# Substitutions in a nanobody against a DUF2237 domain-containing protein

Target, a DUF2237 domain-containing protein: MISFEHSNQSTPASKSPVGQPDRNVLGGTLAPCSLDPLTGFFRDGCCRSGPDDVGVHTVCAVMTKDFLIFTVAVGNDLVTPHPEWGFAGLVAGDHWCLCAARWLEAAQAGSAPPVILEATHERSLDVIPLALLKQNAFKQA

Starting nanobody, numbered sequentially along its chain: EVQLVESGGGLVQAGESLRLSCAASGSTFSFKLMGWYRQPPGKQREGVAAIGRRGGTGYAESVKGRFAISKANAKNTVYLQMNSLRPEDTAVYYCKVSEGFKGYWGQGTQVTVSS

Predicted starting complex, target first:
């Protein structure tokens, strides 16, 4: 009975506790992931998580064409717009808070998108080894 | 030892079709991902199409509706049907298969589409 309603984007998630800092996978303060597209379980641009975030949407990833093709092929369609949910679909270059298990699935297939470690929440480590995230770190110019 | 052999490339006119094949040998396959990539002249290699273990498919936007990926598990073969070819589809096409953290690439087959 966990999956529920989701229409999703219009249904607010539980708020994170005020005043507690969220930490990234490097032990620092969690950086924002994206405001355009607006991402995050709480729709605040950060890959924060809470008790209601069954998908653990904590990995800030830079979308690639390869990942988007892969993830659609395995049942995670991030490309098709869903206006009824306020989701415009993703294109390569967008930053997005991915479900940790979906990121790991892509890594096992050689199609993982690069990760912004400073914006990836430490809870991702419950699913993904740190070494694997570091091997796929996004390198900015 | 897994070996991938691509075939079906060649020179064709715009608007024509080609069918690429990638036969895998060296073991029985149940790969998590099988797919096609291409490298246009002077450009980076890009994904074209993928098919998952259960048969779900994904496509690059530039080929959606014109290309169709499929597989024949009994033959350990993945196919790419390329219809309505355009000069911008000119590239070396590579087959890739993946399982776990191991990926295998073919040597590539040239597709050239003249106008």
């Amino acid at each position: 009975m966990i999956s529920f309603e989701h229409s999703n984007q219009s249904t607010p998630a539980s708020k994170s506790p005020v005043g507690q800092p969220d930490r990234n996978v490097l032990g620092g303060t969690l950086a924002p992931c994206s405001l355009d597209p607006l991402t995050g379980f709480f729709r605040d641009g950060c890959c924060r998580s809470g008790p209601d975030d069954v998908g653990v949407h904590t990995v800030c990833a830079v979308m690639t064409k390869d990942f988007l093709i892969f993830t659609v092929a395995v049942g995670n369609d991030l490309v098709t717009p869903h206006p009824e949910w306020g989701f415009a679909g993703l294109v390569a270059g967008d930053h997005w808070c991915l479900c940790a298990a979906r990121w790991l699935e892509a890594a096992q297939a050689g199609s993982a998108p690069p990760v912004i470690l400073e914006a990836t929440h430490e809870r991702s480590l419950d699913v993904i080894p740190l070494a694997l995230l570091k091997q796929n770190a996004f390198k900015q110019a | 030892e897994v070996q991938l052999v691509e075939s079906g490339g060649g020179l064709v006119q715009a608007g024509e079709s080609l069918r690429l094949s990638c036969a895998a040998s060296g073991s029985t396959f149940s790969f998590k991902l099988m797919g096609w990539y291409r490298q246009p002249p002077g450009k980076q290699r890009e994904g074209v199409a993928a098919i998952g273990r259960r048969g779900g498919t994904g496509y690059a936007e530039s080929v959606k509706g014109r290309f169709a990926i499929s597989k024949a598990n009994a033959k350990n073969t993945v196919y790419l049907q390329m219809n309505s070819l355009r000069p911008e589809d000119t590239a070396v096409y590579y087959c890739k298969v993946s399982e776990g953290f191991k990926g295998y690439w073919g040597q590539g087959t040239q597709v050239t589409v003249s106008s």

All structures and effects on binding were computed, and none was tested by experiment.

## CDR3 and CDR2 glycines

The first mutant carried G100→L in the nanobody's CDR3, where the glycine had only grazed target Q108 and A109. Predicted binding was weaker than for the starting design, which remained the running best. The mutant could not be placed reliably on the target; leucine may have been a poor neighbor for the polar Q108.

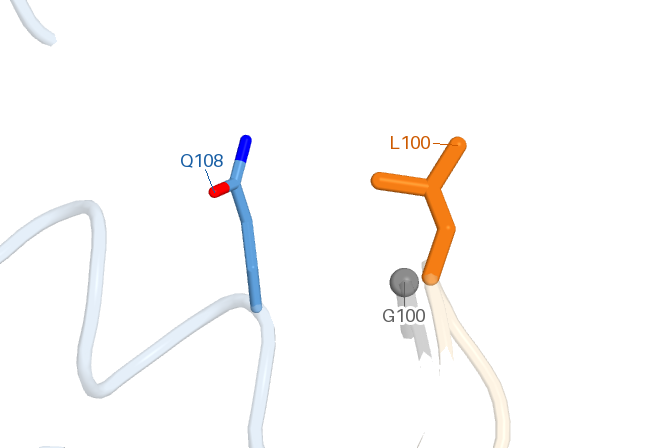
G100→L overlaid on the earlier pose near target Q108, with the old residue gray, the new one orange and the target blue. Only one of the repeated predictions is pictured each time, with dashes for its possible hydrogen bonds; a bond that most other predictions lack is treated as absent in the text.

G58→H replaced a CDR2 glycine in light contact with target I69, V72 and A73. The modelled interface deteriorated, leaving the pose uncertain. A histidine ring possibly needed more room than this helical surface allowed.

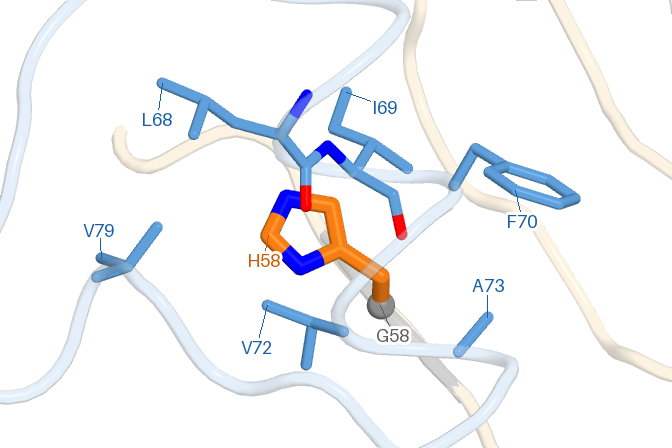
G58→H overlaid on the earlier pose, with target I69, V72 and A73.

G100→N returned to the glycine beside target Q108 and A109. This mutant was predicted to bind better and became the running best. N100 itself only brushed Q108, but nanobody F101 gained a backbone-to-backbone hydrogen bond with that residue. Asparagine adopts glycine-like turn conformations more readily than leucine does, so it may have steadied the loop in a suitable shape.

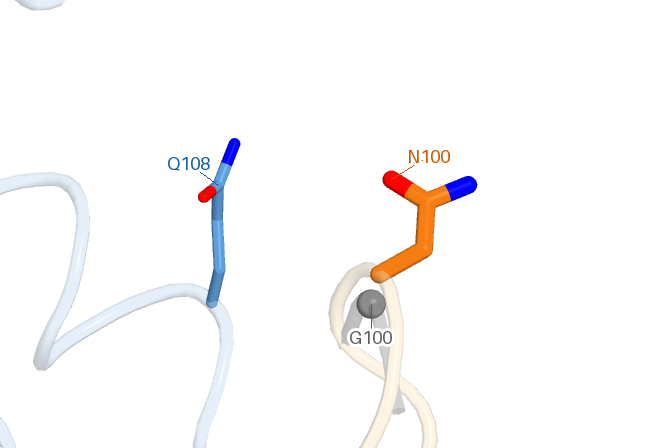
G100→N beside target Q108.

## CDR1 and the CDR3 flank

S30→T + K32→Q + K102→V changed three nanobody residues. S30 had made no lasting contact, K32 had lightly touched target E105 and Q108, and K102 had skimmed Q108. The mutant was far inferior to the running best by the score and had no dependable pose. Removing a positive charge near the acidic E105 may have contributed, although no substitution was tested alone.

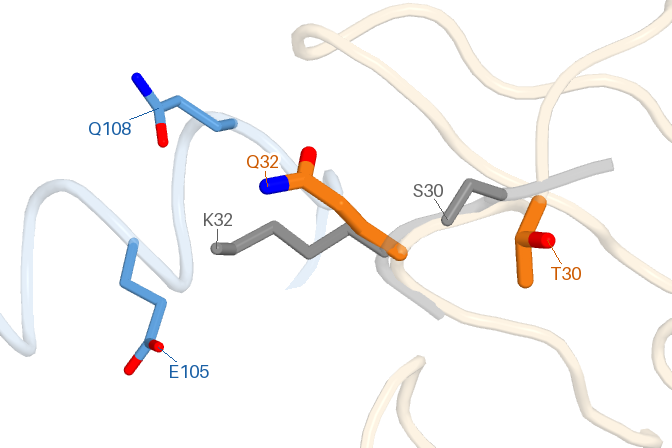
K32→Q and S30→T overlaid on the earlier pose, with target E105 and Q108.

## CDR2 near target A73 and V74

G52→A added a methyl group where glycine had just reached target A73. The modelled interface improved, and A52 joined N100 in the running best. The alanine rested against target V74, probably filling a small hydrophobic gap.

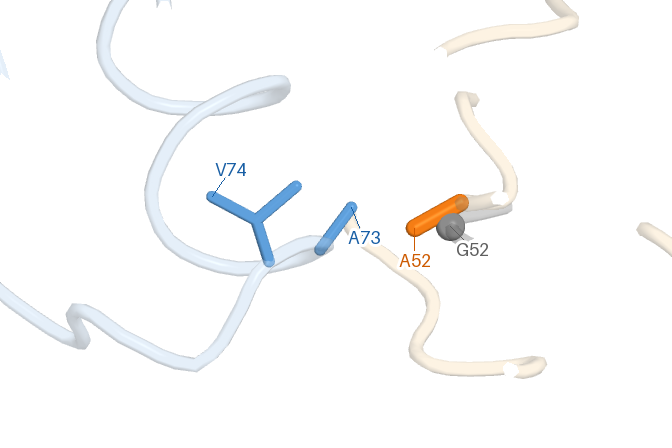
G52→A with target A73 and V74.

A52→Q then exchanged that alanine, seated against target V74, for a longer, polar residue. Predicted binding was much weaker, and no reliable arrangement emerged. A space suited to a methyl group was probably too small and nonpolar for glutamine.

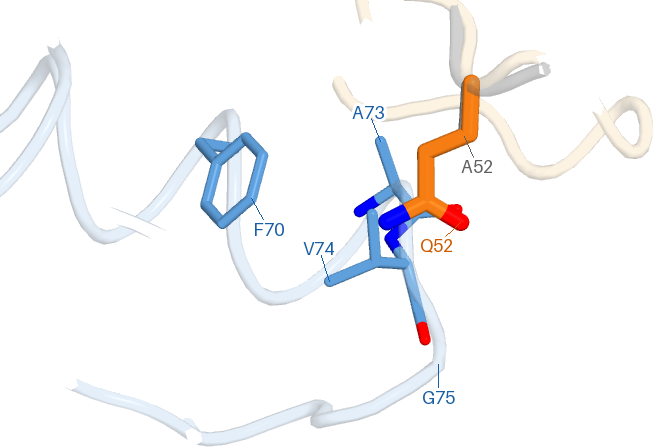
A52→Q overlaid on the earlier pose, with target F70, A73, V74 and G75.

G56→F replaced another glycine in marginal contact with target A73. By the model, this mutant was far less likely to bind than the running best. Its placement was uncertain, but either the ring's bulk or the loss of glycine's flexibility could have disturbed the loop.

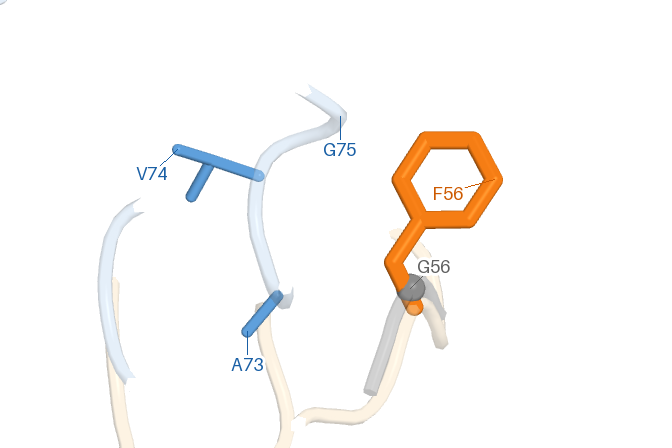
G56→F with target A73, V74 and G75.

T57→N altered the adjacent threonine, which had brushed target V72 and A73. The modelled interface deteriorated sharply and lost its well-defined pose. The threonine's sparse contacts did not explain so large an effect.

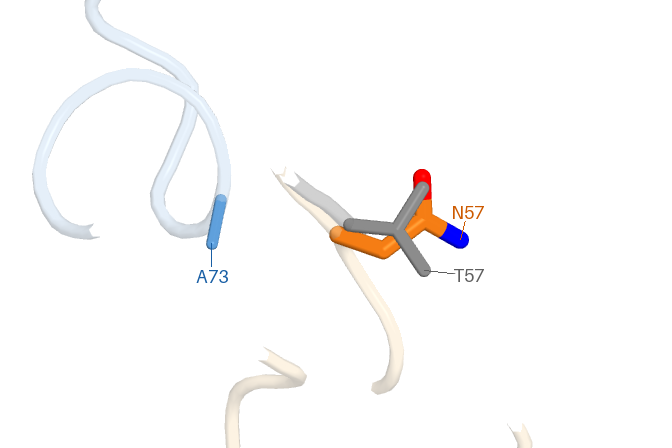
T57→N beside target A73.

## Across CDR2 and CDR3

A52→V + Y59→F + F101→L spanned both loops. A52 had rested on target V74 and Y59 had grazed target I69, while F101 had lain against target A107, Q108 and L132 and formed its backbone hydrogen bond with Q108. The mutant was predicted to bind far worse than the running best. With no trustworthy pose, it could not show which substitution was responsible.

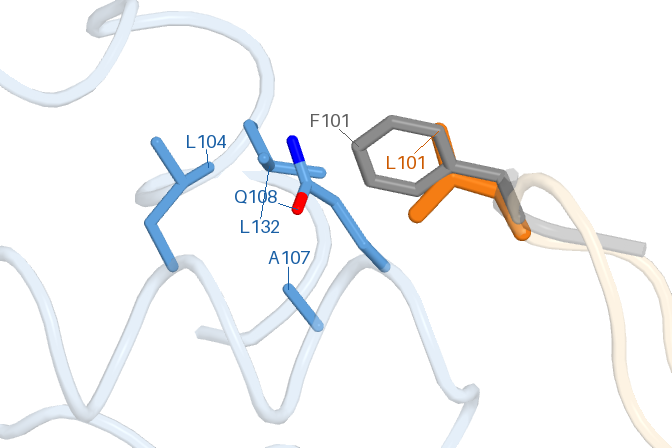
F101→L in the combined mutant, with target L104, A107, Q108 and L132.

F101→L was next made alone, removing the ring that met target A107, Q108 and L132. Predicted binding was again much weaker, and the complex was poorly defined. This substitution was thus sufficient for a large loss, which left the effects of A52→V and Y59→F unresolved. Leucine, although hydrophobic, probably lacked the reach and broad face of phenylalanine.

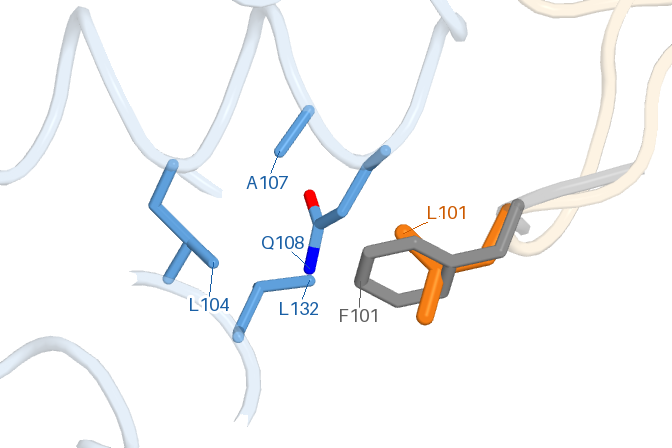
F101→L alone, with target L104, A107, Q108 and L132.

G56→Y + G58→F + Y59→F involved residues with only faint target contacts: G56 with A73, G58 with I69, V72 and A73, and Y59 with I69. By the score, the mutant was far inferior to the running best, and its position was unsettled. Bulky replacements for each glycine had already fared poorly, suggesting crowding against the target helix.

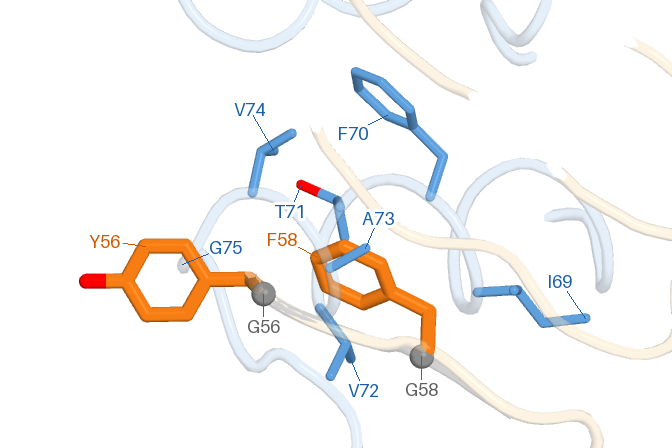
G58→F and G56→Y overlaid on the earlier pose, along target I69 to G75.

G58→S + E99→Q + K102→R made smaller chemical changes. G58 had skimmed target I69, V72 and A73, E99 had grazed target Q108, and K102 had no persistent contact in the running best. The model made this mutant much less likely to bind and gave it no credible pose. Losing either the glycine or the charge of E99 might have mattered, but the contacts identified no cause.

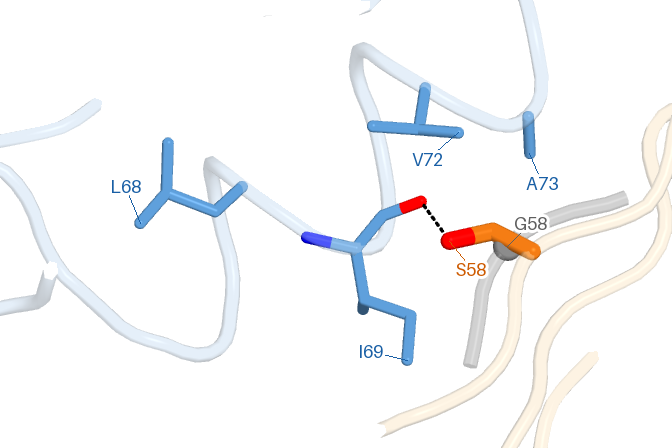
G58→S with target L68, I69, V72 and A73.

## CDR3 and CDR1 near target E105 to G110

S98→L replaced a serine that sat against target A109 and hydrogen-bonded to its backbone. The modelled interface deteriorated greatly relative to the running best. New contacts could not be assigned, but a leucine side chain cannot form that bond and was probably too large for the site.

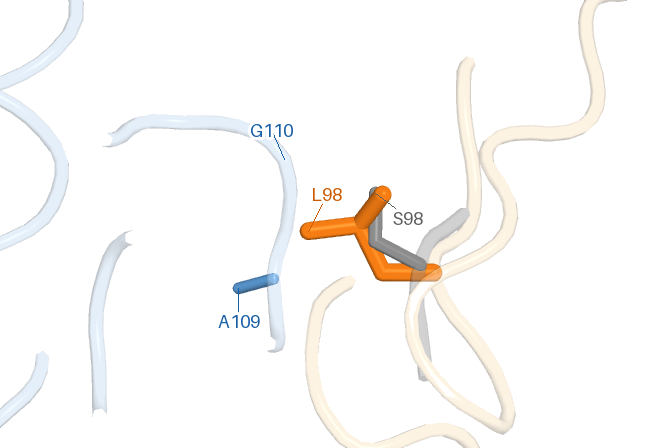
S98→L overlaid on the earlier pose, with target A109 and G110.

F29→A + K102→L + G103→V changed three residues that lacked consistent contact with the target. Predicted binding was much stronger, and all three entered the running best alongside A52 and N100. A29 still made no stable contact, L102 brushed target Q108, and V103 grazed target A109 and G110. Elsewhere, nanobody K32 settled against target E105 and formed a salt bridge, while nanobody K96 gained a hydrogen bond to the A109 backbone. The substitutions may have acted indirectly by repositioning the loops, though none could be credited individually.

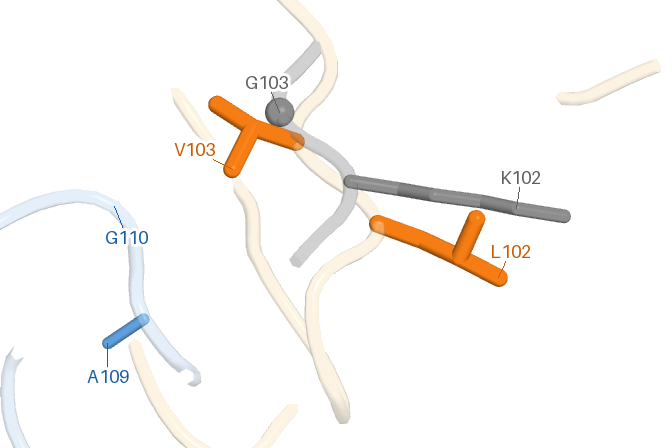
G103→V and K102→L with target A109 and G110.

F101→M put a flexible chain in place of the ring lying against target A107, Q108 and L132. This mutant was predicted to bind far worse than the running best. M101 kept the backbone hydrogen bond with Q108 and the packing against Q108 and L132, but no longer packed against A107. Together with the leucine result, this suggested that the site needed the ring's shape as well as hydrophobicity.

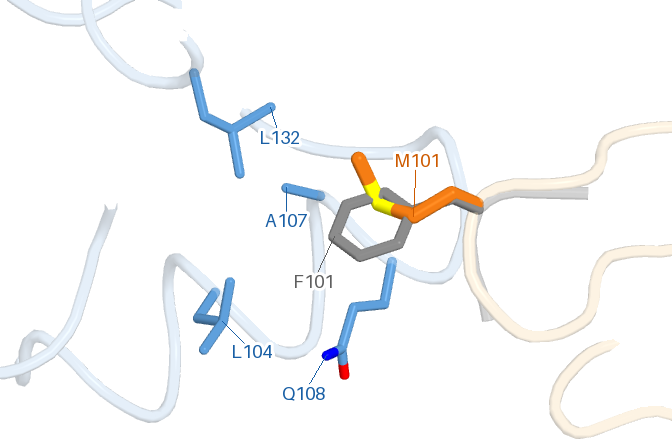
F101→M with target L104, A107, Q108 and L132.

## The whole interface

The best design overall carried F29→A + G52→A + G100→N + K102→L + G103→V. It was predicted to bind far better than the starting nanobody, and its interface was modelled with confidence.

Final nanobody: EVQLVESGGGLVQAGESLRLSCAASGSTASFKLMGWYRQPPGKQREGVAAIARRGGTGYAESVKGRFAISKANAKNTVYLQMNSLRPEDTAVYYCKVSENFLVYWGQGTQVTVSS

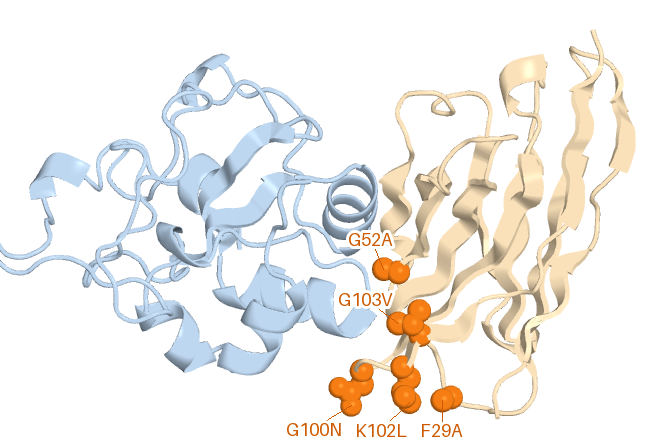
The final complex, with the target pale blue, the nanobody pale orange and side chains that differ from the start as orange spheres.

The predictions favored a binder that combined close hydrophobic packing with hydrogen bonds to the target backbone. On one side, the aromatic ring of binder F101 covered target A107, Q108 and L132, while its backbone bonded to Q108. The small, polar binder S98 hydrogen-bonded to the backbone of target A109, and binder K96 to target S111 and the backbones of A109 and G110. Binder K32 supplied a positive charge for target E105. On the other side, the nonpolar binder L33 spanned target F70 and A109, binder Y37 packed against and hydrogen-bonded to target D66, and binder A52 offered a methyl group to target V74.

Around these contacts, the predictions favored asparagine at binder position 100 and A29, L102 and V103 as a set. They argued for keeping binder G56, T57 and G58, and for avoiding bulky residues at 56, 58 and 98, glutamine at 52, leucine at 100, and leucine or methionine in place of the ring at 101.